Designing a minibinder against an archaeal tetratricopeptide repeat protein

Near the end of the target's last helix sits a lysine, whose long hydrocarbon stem and charged tip offer a partner both packing and a salt bridge. It borders a helical surface of mixed nonpolar and charged side chains on this archaeal tetratricopeptide repeat protein. All structures and binding effects described here are computed, and none has been measured.

Target sequence: MAEECAQSEAVNMDEATIKSQRRVLMMAQTTNNESNEMTALADLAHLLLKKNELEEAKLLLDQSLELARGMKDDIGLIVAHWGLADAAHLEKDEDEEVLHLSQVAAMHMMMGEPIPKDIKERLKEITG

Starting binder: ETFVAFFRRLRENRKKNPKPPSPEELAEIRAFAEERVGPDADPFVAMAYFIMLEELAERLEAQ

Folding the sequences together gives this model.
């Protein structure tokens, strides 16, 4: 009983959060704020990945990635590729996962930052 | 050959013969990456180098 109520409330909160994030994205698009749009696309996609809505999540991440490229936003590139790697993982598409994880790792190397441990471990697990 | 299979082969080569990659192997890596991702191959070439160097370091530390 209590677990069913908590599960139902968690699902409702997830849907409300997604609805709210869709409005955030719409506002960024309406005001032509590319930085806010890039962030909102990635944030919404992350929520959709949790719901296993992979097709829409990937579409939003692709759009976020294109904005990050246009703005040359290194953090935005990392976030978008990381999300696309997560989407590929959920689809069990190891080749796509490796491609996006490689982008994340390379971006960190170019910034003079260590590759995150999670990224290294995922790459090692996939590549043996 | 997939990227996963290619990267696994690079690791296996280091496990069997822990040496830095030859110029020929480096050229193979770039050609493979360019064939799959086109002119924007640099991140994947860099990752291939990292994977090989990581494996080499692990072999040396295991001694």
């Amino acid at each position: 009983m209590a677990e069913e109520c908590a599960q139902s409330e968690a699902v409702n909160m997830d849907e409300a959060t997604i609805k709210s994030q869709r409005r955030v994205l719409m506002m960024a698009q309406t005001t032509n704020n590319e930085s806010n749009e890039m962030t909102a696309l990635a944030d919404l996609a992350h929520l959709l990945l949790k719901k296993n809505e992979l097709e829409e999540a990937k579409l939003l991440l692709d759009q976020s990635l294109e904005l990050a490229r246009g703005m040359k936003d290194d953090i935005g590139l990392i976030v978008a590729h990381w999300g696309l790697a997560d989407a590929a993982h959920l689809e069990k598409d190891e080749d796509e996962e490796v491609l996006h994880l490689s982008q994340v790792a390379a971006m960190h190397m170019m910034m003079g930052e260590p590759i995150p441990k999670d990224i290294k471990e995922r790459l090692k697990e996939i590549t043996g | 050959e997939t990227f996963v299979a290619f990267f696994r082969r690079l690791r296996e080569n280091r496990k069997k013969n822990p040496k830095p990659p030859s110029p020929e192997e480096l050229a193979e890596i770039r050609a493979f990456a360019e064939e799959r991702v086109g002119p924007d191959a640099d991140p994947f070439v860099a990752m291939a180098y990292f994977i090989m160097l990581e494996e080499l370091a692990e072999r040396l530390e295991a001694q």

The binder has 63 residues, so any higher residue number belongs to the target. Its first and third helices face the site. Each step makes substitutions in the parent sequence, the best design so far, and is compared with it.

1. What happens with F3L, R11E and I51F together? The variant comes out far behind in the prediction, with no reliable pose. In the parent sequence, Phe3 rests on the target's Leu99, Arg11 hydrogen-bonds to Thr127, and Ile51 grazes that threonine. Glutamate might seem a better neighbor than arginine for the target's Lys124, but it is also shorter, and the three effects cannot be separated.

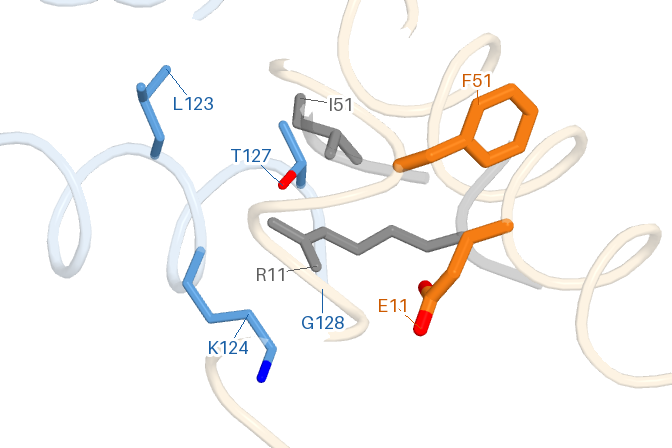
R11E and I51F, overlaid on the earlier pose near Leu123, Lys124, Thr127 and Gly128, with old side chains gray, new ones orange and target residues blue. The close-ups each come from a single predicted structure, whose polar contacts are dashed; the text counts only contacts that most of the models share.

2. How do V4A, F7V and M47L fare? They are strongly disfavored by the calculation, and no dependable complex emerges. Val4 and Phe7 had covered the target's Val98, while Met47 lay against Ser102, Ala105 and Leu123. Altering packing on both helices at once may spoil the fit.

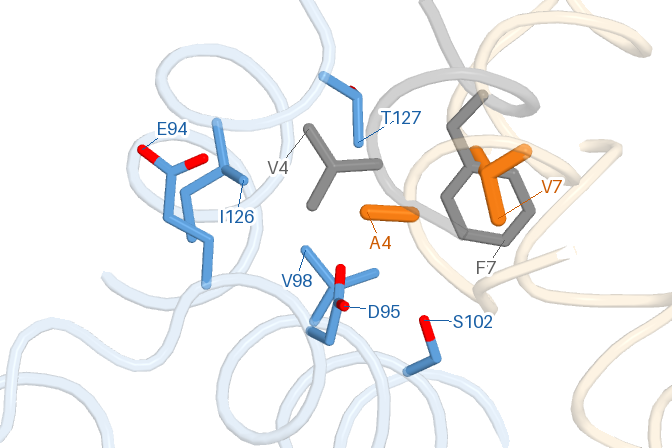
V4A and F7V beside the target's Glu94, Asp95, Val98, Ile126 and Thr127.

3. What does E55D, the removal of one methylene group, do? It is predicted to destabilize the complex severely, leaving the pose uncertain. Glu55 only brushes the target's Lys124, so contacts explain little. Aspartate's lower helix propensity may matter in the third helix.

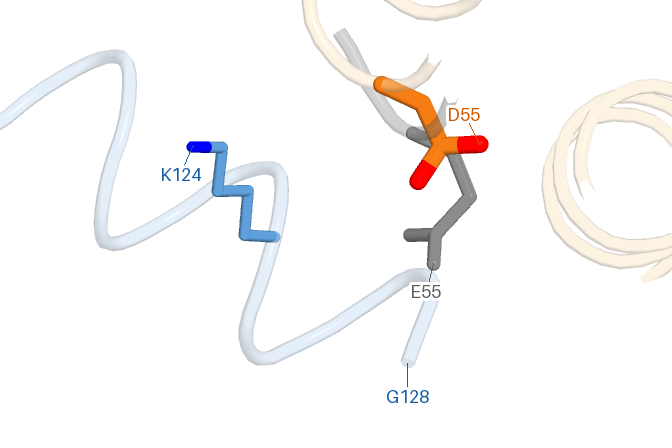
E55D near the target's Lys124 and Gly128.

4. What about F7Y, V37W and F50W? This variant is expected to be a much weaker binder and cannot be placed reliably. Phe7 had touched the target's Val98 and Thr127, Val37 the edge of Leu99, and Phe50 a patch formed by Met109, Ile115 and Lys120. All three grow, so crowding somewhere is plausible.

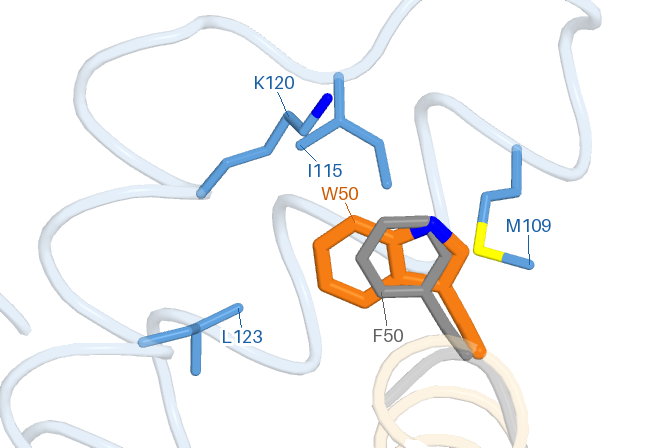
F50W with the target's Met109, Ile115, Lys120 and Leu123.

5. How does P43S change the complex? It comes out far ahead in the prediction. Pro43, early in the third helix, simply leaned on the target's Gln103, whereas Ser43 hydrogen-bonds to it. A small hydroxyl-bearing side chain appears to suit this polar partner. The variant becomes the parent sequence.

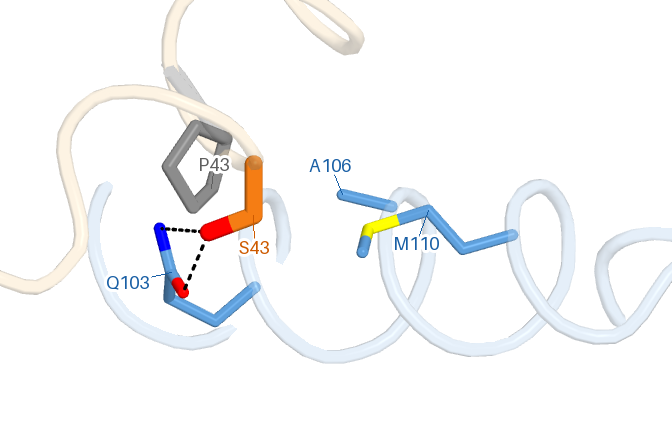
P43S beside the target's Gln103, Ala106 and Met110.

6. Where do F3A, F7M and M47A lead? Together they are favored by the calculation and are carried forward. Ala3 keeps its backbone hydrogen bond to the target's Asp95 and its contact with Leu99, but Met7 retains only Thr127 and Ala47 only Ser102. Meanwhile Arg11 gains a hydrogen bond to the backbone of Lys124, and Ile51 reaches Leu123. Less bulk may let the helices settle differently, though no single substitution can be credited.

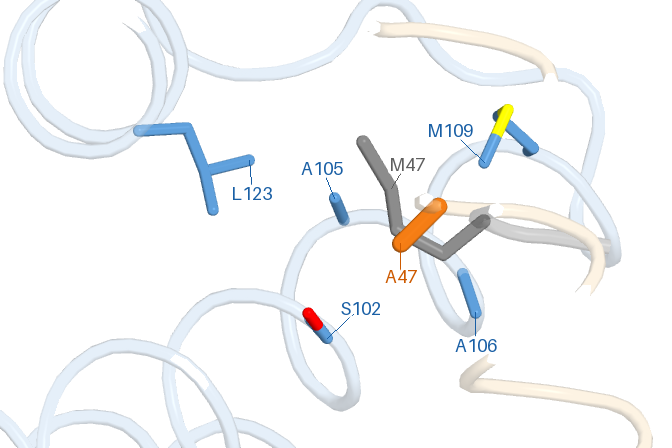
M47A with the target's Ser102, Ala105, Ala106, Met109 and Leu123.

7. What follows from K19G, V37Q and F50W? The set is predicted to destabilize the complex greatly, and no convincing pose is found. Lys19, in a loop, had no steady target contact, Val37 skimmed Leu99, and Phe50 lay on the Met109 patch. Glycine could loosen the loop, or glutamine could disturb the binder's own packing, but the cause is unresolved.

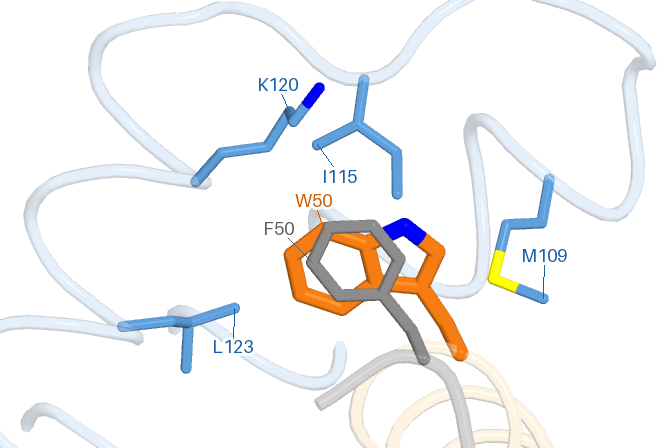
F50W near the target's Met109, Ile115, Lys120 and Leu123.

8. How do T2K, R11Q and I51R compare? They come out behind in the prediction. Lys2 makes firmer contact with the target's Asp95, and Arg51 adds hydrogen bonds to Thr127 and the Gly128 backbone. However, Gln11 loses the arginine's hydrogen bonds to Lys124 and Thr127, and Glu54 loses its salt bridge to Lys124. The new contacts apparently do not repay those losses.

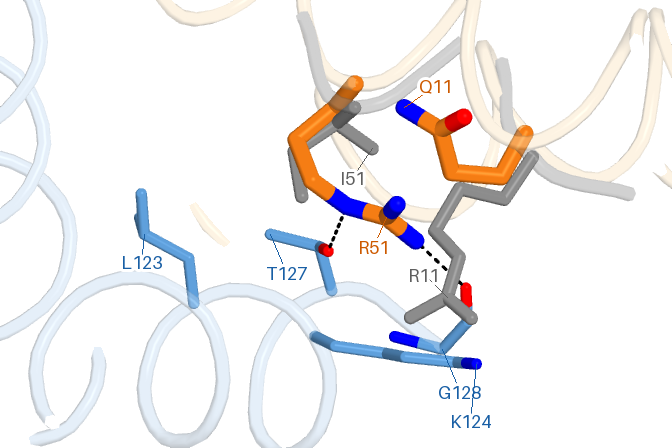
I51R and R11Q among the target's Leu123, Lys124, Thr127 and Gly128.

9. And F50W combined with A57K and E58L? This variant is expected to be a stronger binder and becomes the parent sequence. Trp50 keeps the target's Met109, Ile115 and Lys120 and extends to Leu123 and Lys124. Neither Lys57 nor Leu58 touches the target steadily, so the Glu58 salt bridge to Lys124 is gone. The broader ring is a plausible contributor, though never tested alone, and the losses in steps 4 and 7 may stem from its companions or the different parent sequence.

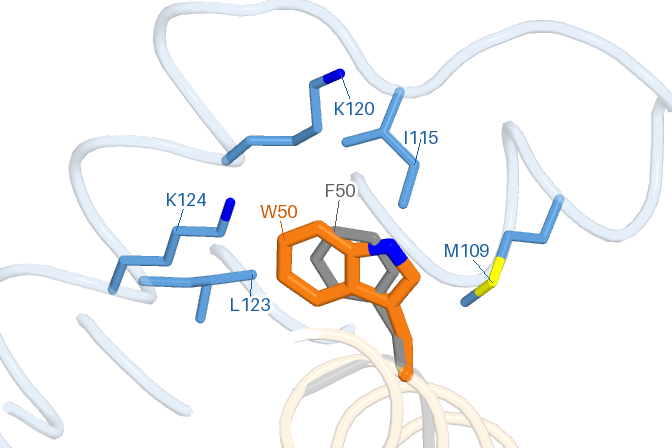
F50W with the target's Met109, Ile115, Lys120, Leu123 and Lys124.

10. What is the effect of F44P? The calculation strongly disfavors it and yields no trustworthy pose. Phe44 had covered the target's Leu99. Proline removes both that aromatic surface and a backbone NH, and it may distort the third helix.

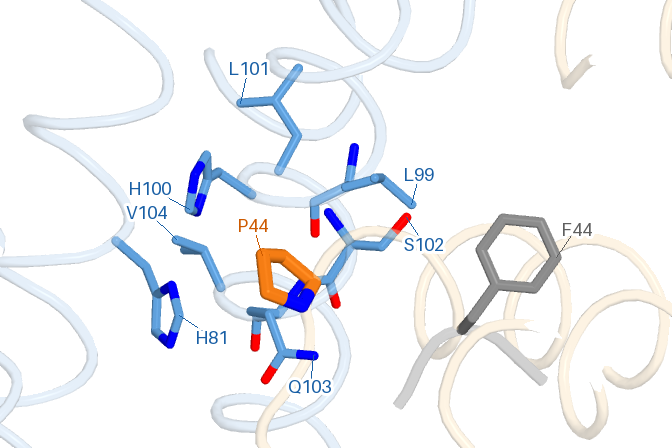
F44P, overlaid on the earlier pose near the target's Leu99, Ser102 and Gln103.

11. How does R11H perform? It falls far behind in the prediction, without a settled binding mode. Arg11 had hydrogen-bonded to the target's Thr127 side chain and the backbone of Lys124 and Thr127. Histidine is shorter and usually neutral, so it probably cannot cap this helix end as arginine does. That reading also fits the glutamate and glutamine tried here.

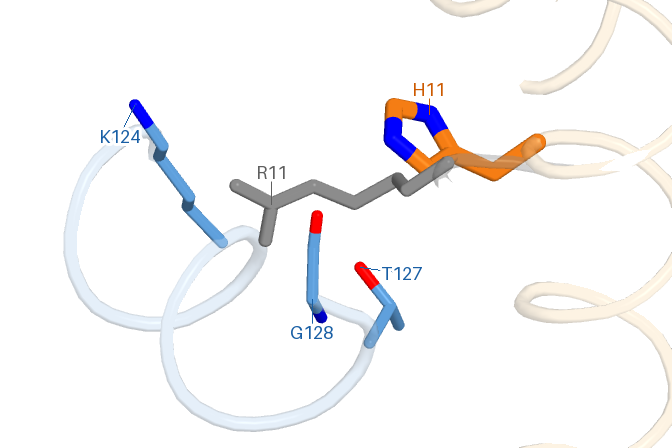
R11H near the target's Lys124, Thr127 and Gly128.

12. What do T2D, V4A and E25V bring? A much weaker binder is expected. Asp2 puts a negative charge beside the target's Asp95, and Ala4 gives up valine's contact with Ile126 and its backbone hydrogen bond to Asp95. Position 25 makes no steady target contact either way. Repulsion and thinner packing are both likely costs.

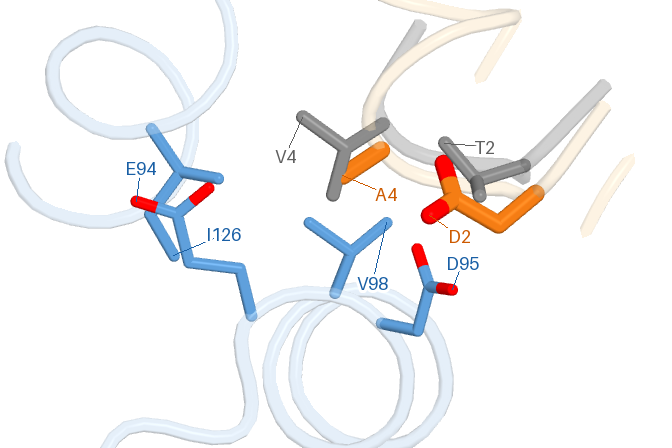
V4A and T2D beside the target's Glu94, Asp95, Val98 and Ile126.

13. What comes of M7A, V37F and S43H? They are predicted to destabilize the complex substantially. His43 still hydrogen-bonds to the target's Gln103 and also reaches Ala106, while Phe37 meets Leu99. But Phe44 loses Leu99, Ala7 lacks the Val98 contact that Met7 has in this parent sequence, and Arg11 lets go of the Thr127 backbone. The added bulk may displace better contacts.

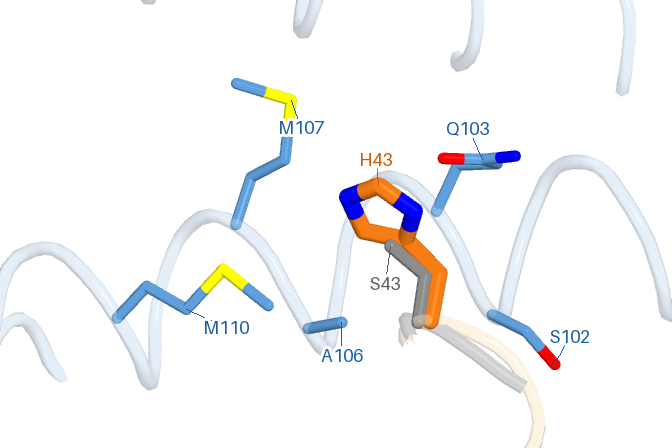
S43H with the target's Ser102, Gln103, Ala106, Met107 and Met110.

14. What difference does R8K make? It comes out about level in the prediction, and the parent sequence stays. Lys8 still lies against the target's Thr127 but lacks arginine's salt bridge to Glu94 and hydrogen bond to the Ile126 backbone. Those links seem dispensable here, perhaps because water competes for them.

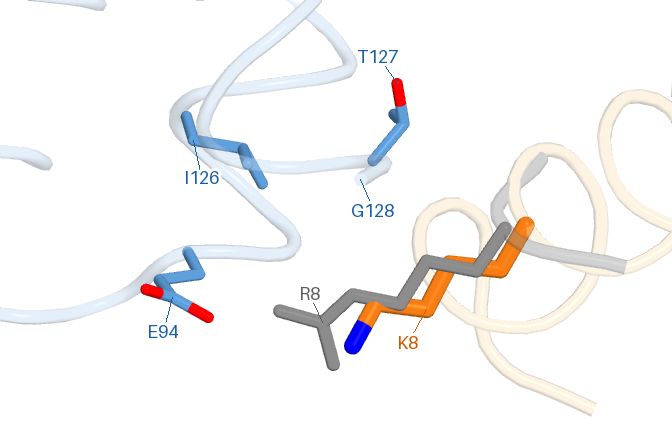
R8K near the target's Glu94, Ile126, Thr127 and Gly128.

15. What about A3P, V37K and W50K? These are heavily disfavored by the calculation, with no credible pose. Proline lacks the backbone NH that Ala3 can offer the target's Asp95. Lysine at 37 brings charge near Leu99, and at 50 it replaces a broad ring with a positive chain beside Lys120 and Lys124. Any of these could be responsible.

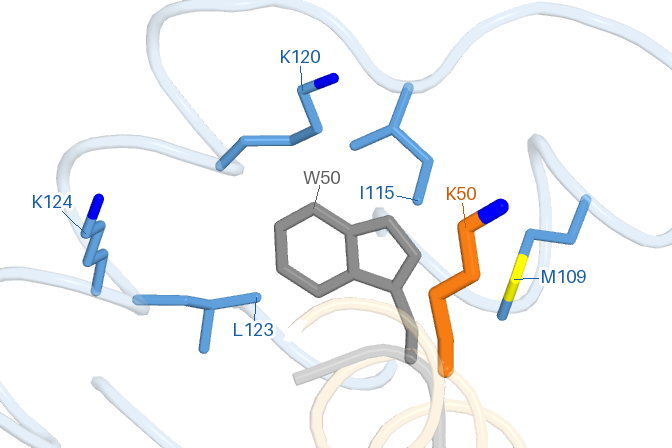
W50K with the target's Met109, Ile115, Lys120, Leu123 and Lys124.

16. Where do D40T, A47R and I51A leave the design? It lands far behind in the prediction, its placement unresolved. Asp40 had touched the target's Gln103, Ala47 its Ser102, and Ile51 its Lys124. Arginine may be too large for the space at 47, while alanine at 51 removes packing surface.

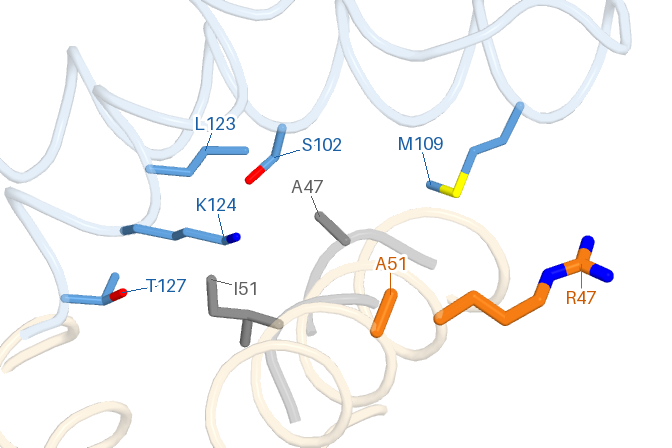
I51A and A47R, overlaid on the earlier pose near the target's Ser102, Met109, Leu123, Lys124 and Thr127.

17. How do R36F, D40K and A46E turn out? The variant is expected to bind far more weakly and has no reliable pose. Phenylalanine cannot make the Arg36 salt bridge to the target's Asp95. Lysine reverses the loop's charge beside Gln103, and glutamate brings charge near the nonpolar Ala106 and Met109. Their separate costs are unknown.

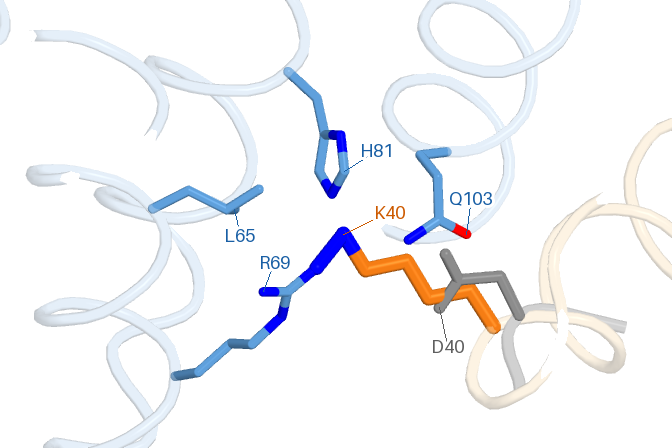
D40K with the target's Leu65, Arg69, His81 and Gln103.

18. What does K15F do? It is predicted to destabilize the complex markedly. Lys15 had just reached the target's terminal Gly128, and Phe15 finds no steady partner. Arg8 gains a hydrogen bond to the Gly128 backbone and loses its salt bridge to Glu94. Since that bridge was lost harmlessly in step 14, the contacts do not readily explain the drop.

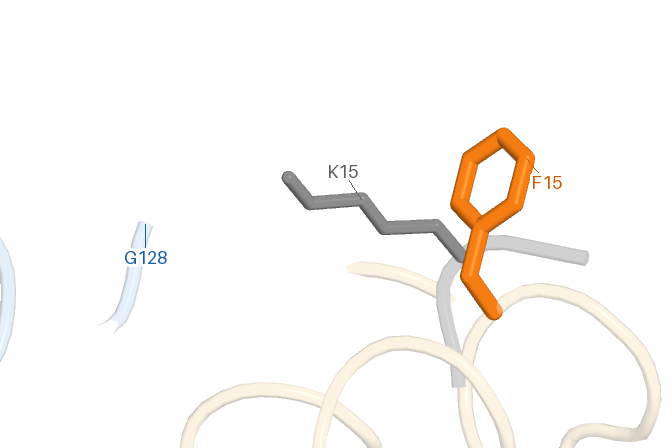
K15F near the target's Gly128.

The best design is the one from step 9, carrying F3A, F7M, P43S, M47A, F50W, A57K and E58L. It comes out far ahead of the start in the prediction, with a confidently modelled interface.

Final binder: ETAVAFMRRLRENRKKNPKPPSPEELAEIRAFAEERVGPDADSFVAAAYWIMLEELKLRLEAQ

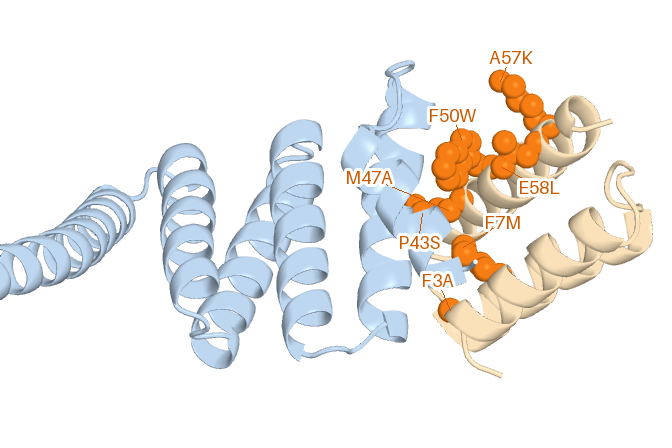
The final complex, with the target pale blue, the binder pale orange and side chains that differ from the start as orange spheres.

What, then, does this target want? On the first helix, the predictions favor Ala3 and Val4 with backbones free to hydrogen-bond to the target's Asp95, nonpolar cover for Val98 from Val4 and Met7, and the long reach of Arg11 to the helix end at Lys124 and Thr127. Position 8 accepts arginine or lysine. On the third helix, they favor a small hydrogen-bonding Ser43 at the target's Gln103, an aromatic Phe44 on Leu99, a small Ala47 at Ser102, and a broad Trp50 across Met109, Ile115 and Leu123, with Ile51 and Glu54 meeting Lys124. Several of these preferences rest on grouped substitutions.

The predictions disfavor proline at 44, histidine at 11, phenylalanine at 15 and aspartate at 55, each tested alone. Less certainly, they argue against an acid facing Asp95, a positive charge at 47 or 50, and replacing Val37 or the Arg36 that pairs with Asp95.